# Nanobody variants against ClpS

The target was the ATP-dependent Clp protease adapter protein ClpS from Nitrospirota.

Target sequence: MTPLLLPDTRIESREDSQIEQIPLYKIIFLNDDVTTMDFVVKILILVFKREKMTAVRLMLDVHHNGSAVVDVMPLEQAEFRQQQTHSMARKAGYPLRCIIEPA

Starting nanobody, numbered sequentially rather than by an antibody scheme: QVQLVETGGGLVQPGGSLRLSCTASGFTGNIYIATWYRQAPGKQRELVAVIMGAEGDTNYTDSVRGRFTISRDNTKNMVYLQMNSLKPEDTAVYYCNVNAASSWGQGTQVTVSS

The predicted pose of the binder on its target:
């Protein structure tokens, strides 16, 4: 009696099952005197998928308060978005920074 | 320092209209972003409307979309808020801001009551 071969399964991402168990991290944008408001809004829309009115509100919060939490996500995703943000900013000639802290 | 003066508030019946004005001074160059905020008693100040960029793109909070219109006139350093179809929930002190200035005006009271 020969046992059946197990199917070769390539598991895609497990995005939905992770929310309840995985620690979340805040992404915090820091204000600076060089990065334009338009660029901050662009990043919030393109990288963080924020609706335009929300992106403008968050950008204004960063400007008025010196910093603001712009999103919350698991660490690996936060690190990826941080790297995207910094890469796009540096390519455009801006010193925009964001940091990551436990939520 | 940026100085902001809001005018045009008042008492109005539900369904009425008001036009708020904001005079901005104490800066150089154009108004590239202008905002209206409002604060009802016991509530936090909330962003209501924004106009920004060279094209003057506008956005609104959902509760006012389709009823309020923000505009600016860079030749006069003025910002406006046309408020139509006013509701009691729109009752608040309204504040403008330009170019994300750290200073604020006194605001203008809008009261909508039957």

All structures and binding effects described here were computed by a prediction model, not measured in a laboratory.

## Candidate 1: T35V, D57N and N59I

With T35V in CDR1 and D57N and N59I in CDR2, predicted affinity increased over the starting design, and this candidate became the incumbent. Binder I59 lay against target K52 and M53, which asparagine had only grazed, plausibly because a hydrocarbon side chain suits methionine and the aliphatic stem of lysine. V35 remained marginal to target L60, while D57N removed a salt bridge to target K52. Elsewhere, the binder's A100 backbone gained a hydrogen bond to target H64, and its I33 and L47 lost contact with target L60. No single change could be credited.

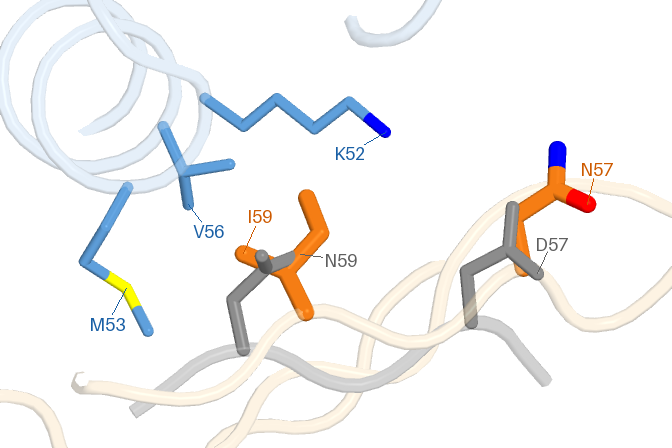
N59I and D57N near target K52, M53 and V56, with old side chains gray, new ones orange and target residues blue. Each close-up shows one of several predicted models, with close polar atoms joined by dashes; the text goes by what most predictions agree on, which may be fewer bonds.

## Candidate 2: G53T, N99F and A101S

Combining G53T in CDR2 with N99F and A101S in CDR3 was predicted to weaken binding greatly. The complex could not be placed reliably, leaving the cause unclear. In the incumbent, binder G53 and A101 had only brushed target D38 and H64, respectively, and binder N99 had no consistent partner.

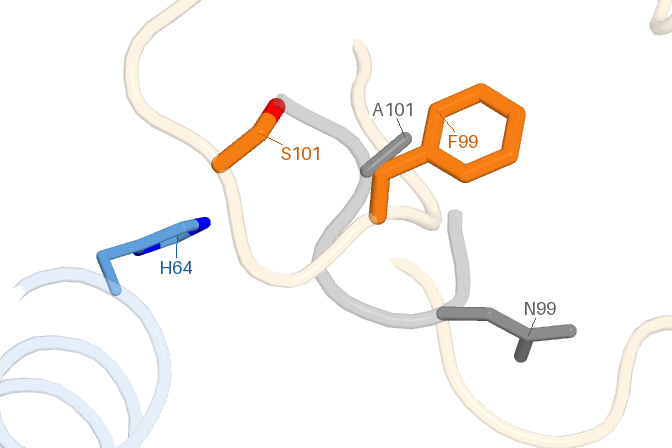
A101S and N99F, superimposed on the earlier design's pose, with target H64.

## Candidate 3: I59N and A101G

The pair I59N and A101G scored far below the incumbent. Binder N59 retained contact with target M53 but not K52. G101 stayed peripheral to target H64, and the neighbouring A100 backbone lost its hydrogen bond to that histidine. Poorer nonpolar contact and a more flexible CDR3 may both have contributed.

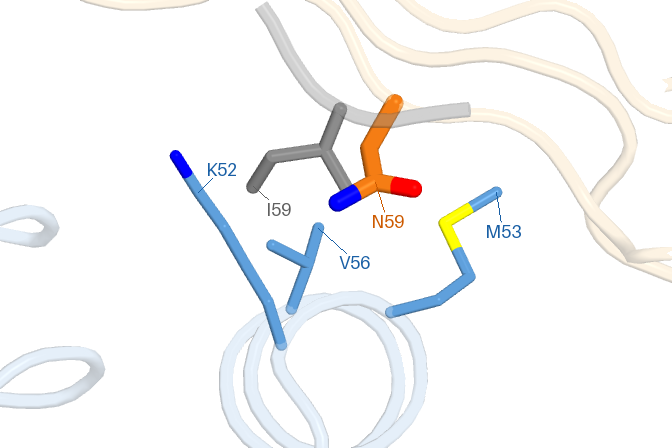
I59N beside target K52, M53 and V56.

## Candidate 4: I59N and A101S

Together, I59N and A101S were expected to reduce affinity. Binder N59 still met target K52 and M53, and the backbone hydrogen bond to target H64 moved from binder A100 to S101. Binder L47 gained target V56, but binder V50 and M52 lost target M53 and V41, respectively. The decline was smaller than for candidate 3, so serine was better tolerated than glycine at position 101 in this background.

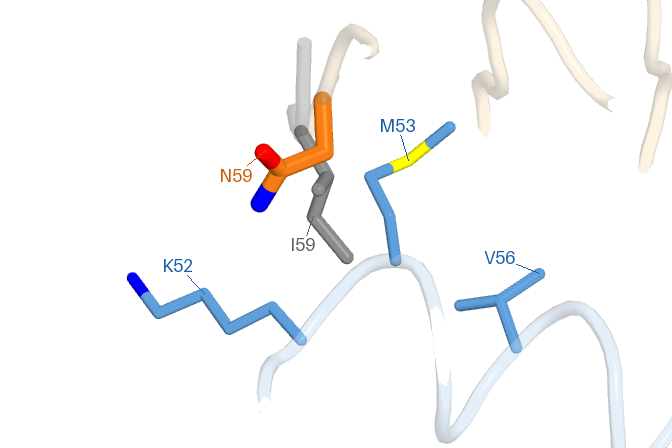
I59N with target K52, M53 and V56.

## Candidate 5: I33Y, G53R and A101T

Predicted affinity decreased sharply with I33Y in CDR1, G53R and A101T. Binder Y33 kept isoleucine's contact with target M37 and added a hydrogen bond to target D38, as did the backbones of binder R53 and A54. Binder A100 reached target M37, while T101 remained at the fringe of target H64. These added contacts did not explain the decline.

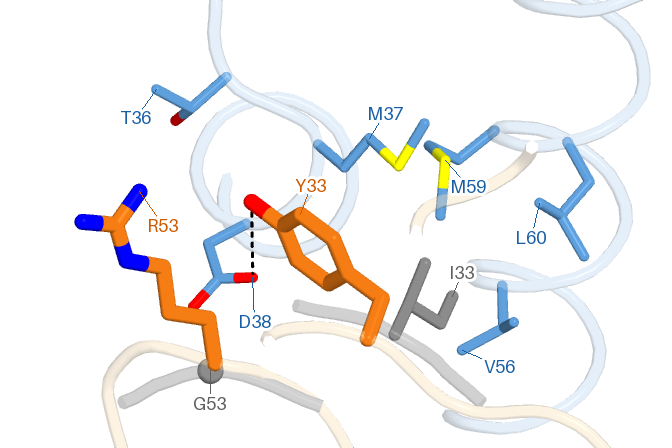
I33Y and G53R with target residues including M37, D38 and L60.

## Candidate 6: I33V, G53H and N99W

The changes I33V, G53H and N99W were expected to reduce affinity substantially. No dependable binding geometry emerged. Valine shortened a side chain that had rested on target M37, while histidine and tryptophan added bulk where there had been little or no contact, but their effects could not be separated.

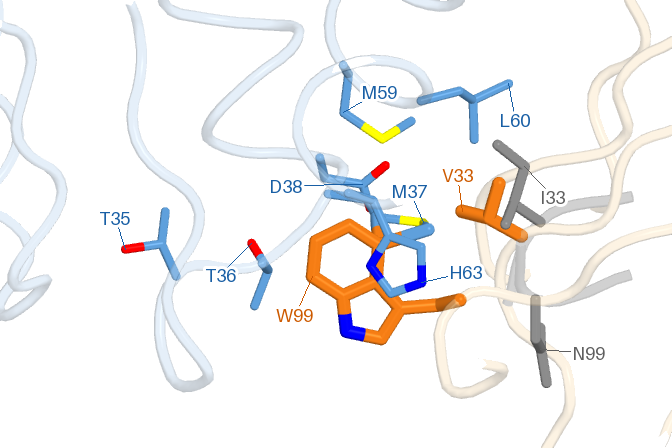
N99W and I33V with target residues including M37, L60 and H63.

## Candidate 7: V35L and G53P

Introducing V35L and G53P was predicted to strengthen binding, and this candidate replaced the incumbent. The longer binder L35 settled against target L60, which valine had scarcely reached. Binder P53 contacted target M37 and D38, where glycine had only skimmed D38. The adjacent A54 also met target D38 and formed a backbone hydrogen bond to it, and framework L47 gained target V56. Proline may have held CDR2 in a suitable shape, although neither change was tested alone.

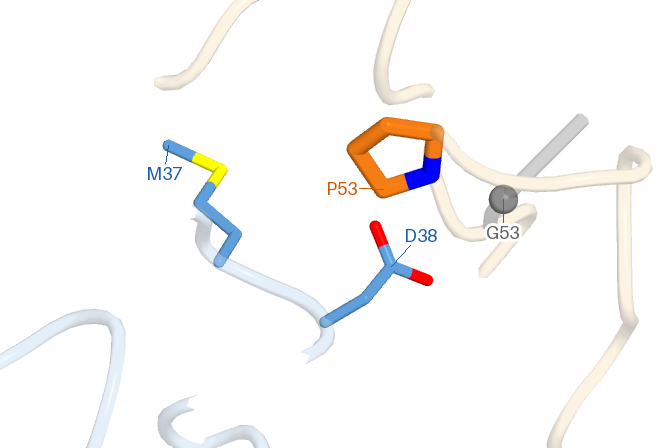
G53P beside target M37 and D38.

## Candidate 8: P53G and I59N

Predicted affinity fell steeply after the reversions P53G and I59N. Binder G53 lost target M37 and kept only a faint contact with D38. Binder A54 lost both its packing and its hydrogen bond with target D38, and binder L47 left target V56. N59 still lay against target K52 and M53, so the lost contacts pointed toward proline's removal, without excluding a cost from asparagine.

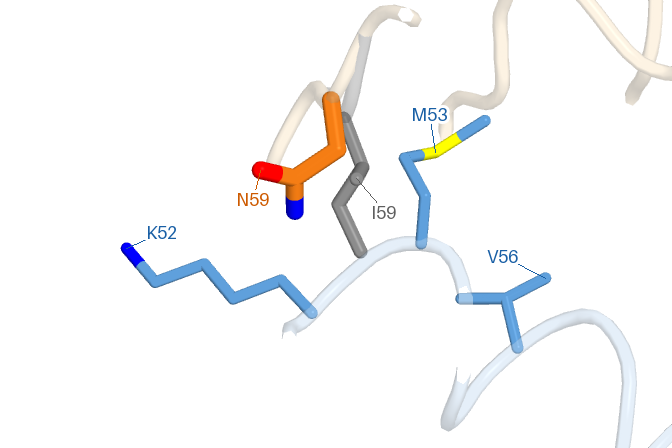
I59N alongside target K52, M53 and V56.

## Candidate 9: L35V and I59G

The candidate carrying L35V and I59G scored far below the incumbent. Both smaller residues largely withdrew, binder V35 from target L60 and binder G59 from target K52 and M53. Binder P53 also lost target M37, and binder A54 lost target D38. New hydrogen bonds from binder N57 and the T58 backbone to target K52 apparently could not replace this packing.

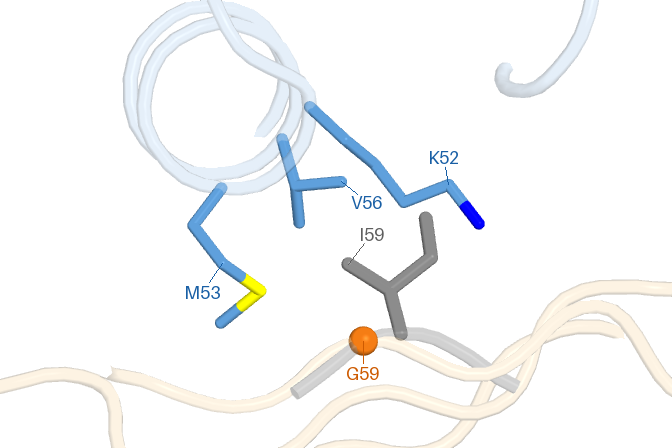
I59G near target K52, M53 and V56.

## Candidate 10: M52L, P53N and I59Y

Three CDR2 changes, M52L, P53N and I59Y, were predicted to weaken binding. Binder Y59 covered more than isoleucine, adding target V41 and V56, and binder R65 formed a salt bridge with target E51. However, binder L52 missed target V41, and binder N53 hydrogen-bonded to target D38 but lost M37. Binder A54 and L47 also left target D38 and V56, respectively. These losses may have outweighed the gains.

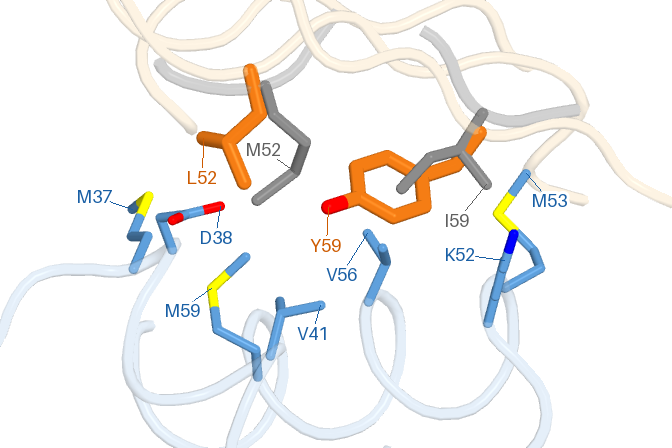
I59Y and M52L with target residues including M37, V41, K52 and V56.

## Candidate 11: Y32R, V50Y and A100N

A large decrease in predicted affinity followed Y32R in CDR1, V50Y in CDR2 and A100N in CDR3. The model found no trustworthy arrangement of the complex. All three positions had been engaged: binder Y32 with target M37, V50 with target M53 and V56, and the A100 backbone with target H64. Charge beside methionine or crowding at binder position 50 were possible causes.

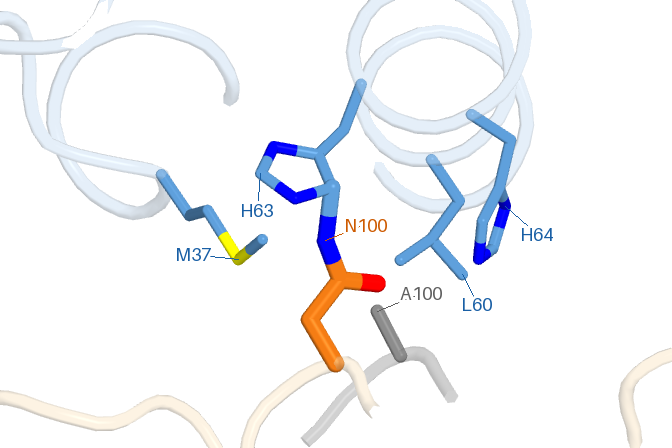
A100N with target M37, L60, H63 and H64.

## Candidate 12: T58K, I59N and A101T

With T58K in CDR2, I59N and A101T, the design scored below the incumbent. Binder K58, like threonine, had no lasting partner, and T101 lost alanine's marginal contact with target H64. Binder N59 only grazed target K52 and M53, a plausible cost even though binder M52 gained target V56 and M59.

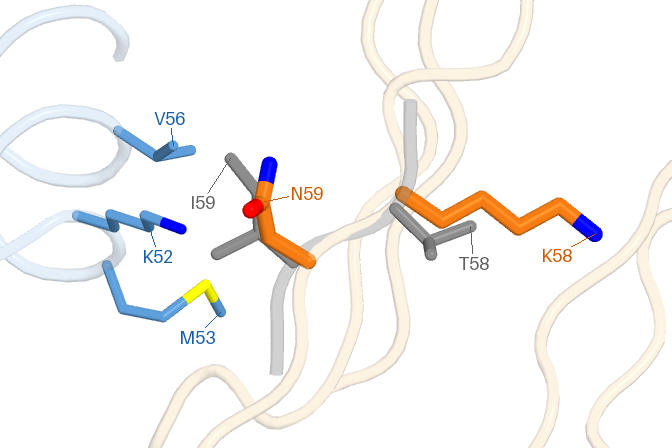
I59N and T58K near target K52, M53 and V56.

## Candidate 13: Y32L and M52Y

Pairing Y32L with M52Y was predicted to weaken binding markedly. Binder L32 lost tyrosine's contact with target M37, and binder Y52 retained only target D38, giving up M37 and V41. Binder P53 and A54 also separated from target M37 and D38, respectively. A flexible methionine may fit this nonpolar patch better than a rigid ring does.

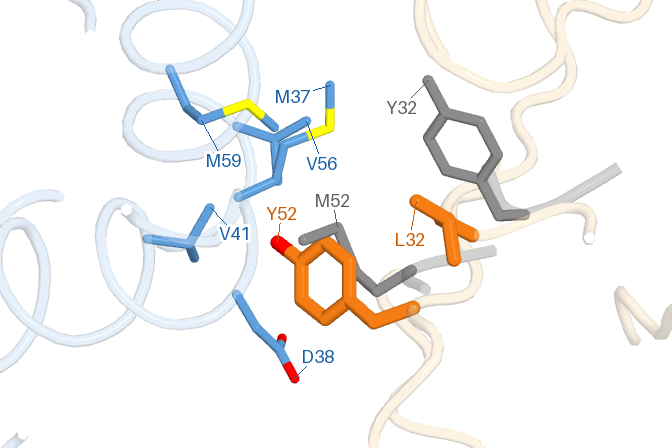
M52Y and Y32L with target residues including M37, D38 and V41.

## Candidate 14: A54R and I59Q

The CDR2 changes A54R and I59Q were expected to reduce affinity. Binder R54 preserved alanine's packing and backbone hydrogen bond with target D38, but formed no salt bridge. The polar binder Q59 kept target K52 and lost M53, which may have outweighed a new hydrogen bond from binder N57 to target D38 and new contacts of binder M52 with target V56 and M59.

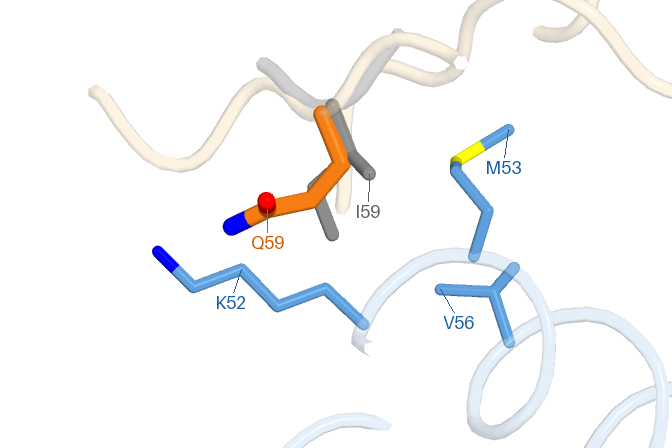
I59Q beside target K52, M53 and V56.

## Candidate 15: A100Y and A101S

Predicted affinity decreased with A100Y and A101S. Binder Y100 lay against target L60 and H64 but lacked alanine's backbone hydrogen bond to H64, and binder S101 made no persistent contact. Binder M52, N57 and I59 gained contacts with target M59, D38 and V56, respectively. The lost hydrogen bond offered a tentative explanation.

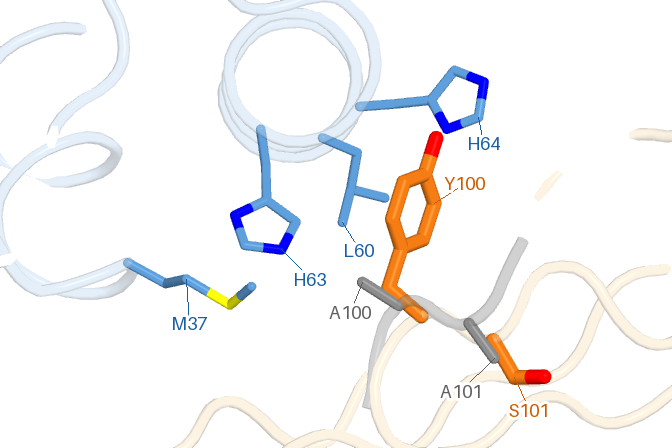
A100Y and A101S with target M37, L60, H63 and H64.

## Candidate 16: L35Y and A101L

The combination of L35Y and A101L scored far below the incumbent. Binder Y35 kept target L60 and added a hydrogen bond to target H64, which binder L101, like alanine, only brushed. Binder M52 exchanged target V41 for V56. These modest shifts did not account for so large a decline.

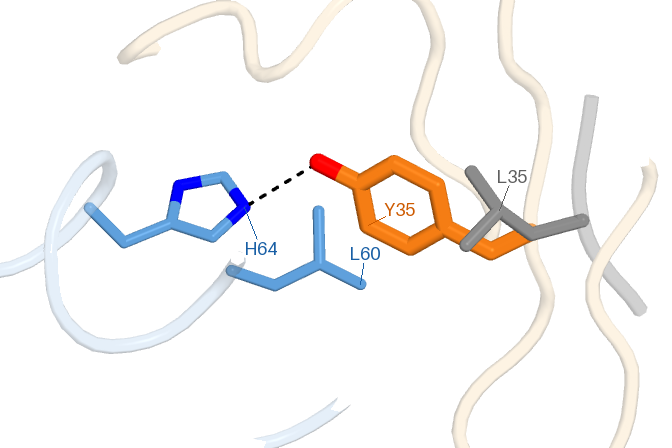
L35Y with target L60 and H64.

## Final design and target preferences

Candidate 7 was the best overall, carrying T35L, G53P, D57N and N59I relative to the starting design. Its interface was modelled with confidence, and its predicted affinity was much higher than at the start.

Final sequence: QVQLVETGGGLVQPGGSLRLSCTASGFTGNIYIALWYRQAPGKQRELVAVIMPAEGNTIYTDSVRGRFTISRDNTKNMVYLQMNSLKPEDTAVYYCNVNAASSWGQGTQVTVSS

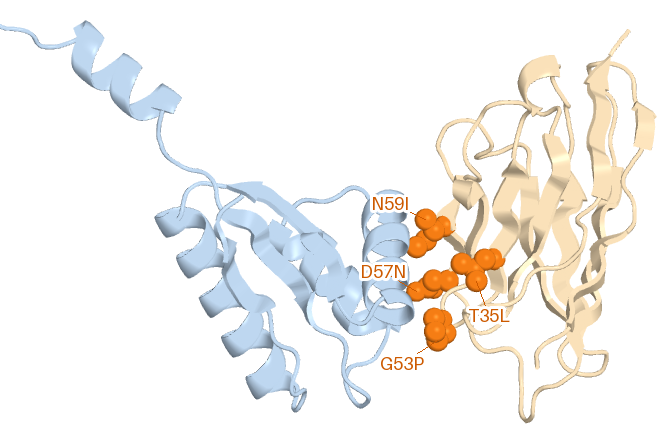
The final complex, with the target pale blue, the binder pale orange and side chains differing from the start as orange spheres.

The predictions favored mostly nonpolar contact with the target's helices. Binder Y32, I33, M52 and P53 gathered around target M37, with M52 extending to V41. Binder L47, V50, I59 and T61 covered target M53, with L47 and V50 also meeting V56, and binder L35 reached target L60. The preferred residues were leucine at binder position 35, methionine at 52, proline at 53 and isoleucine at 59. Alanines at binder positions 54 and 100 sufficed for backbone hydrogen bonds to target D38 and H64. Binder D62 remained near the like-charged target E51, an untested possible liability.

The predictions disfavored candidates with glycine or polar residues at binder positions 53 and 59, tyrosine at 35, 50, 52 or 100, large aromatics at 99, or any tested replacement of A101. Because changes always came in groups, these preferences are inferences. Extra hydrogen bonds or salt bridges did not by themselves ensure higher predicted affinity, and the favored designs were those that filled out the nonpolar packing while holding backbone hydrogen bonds to the target.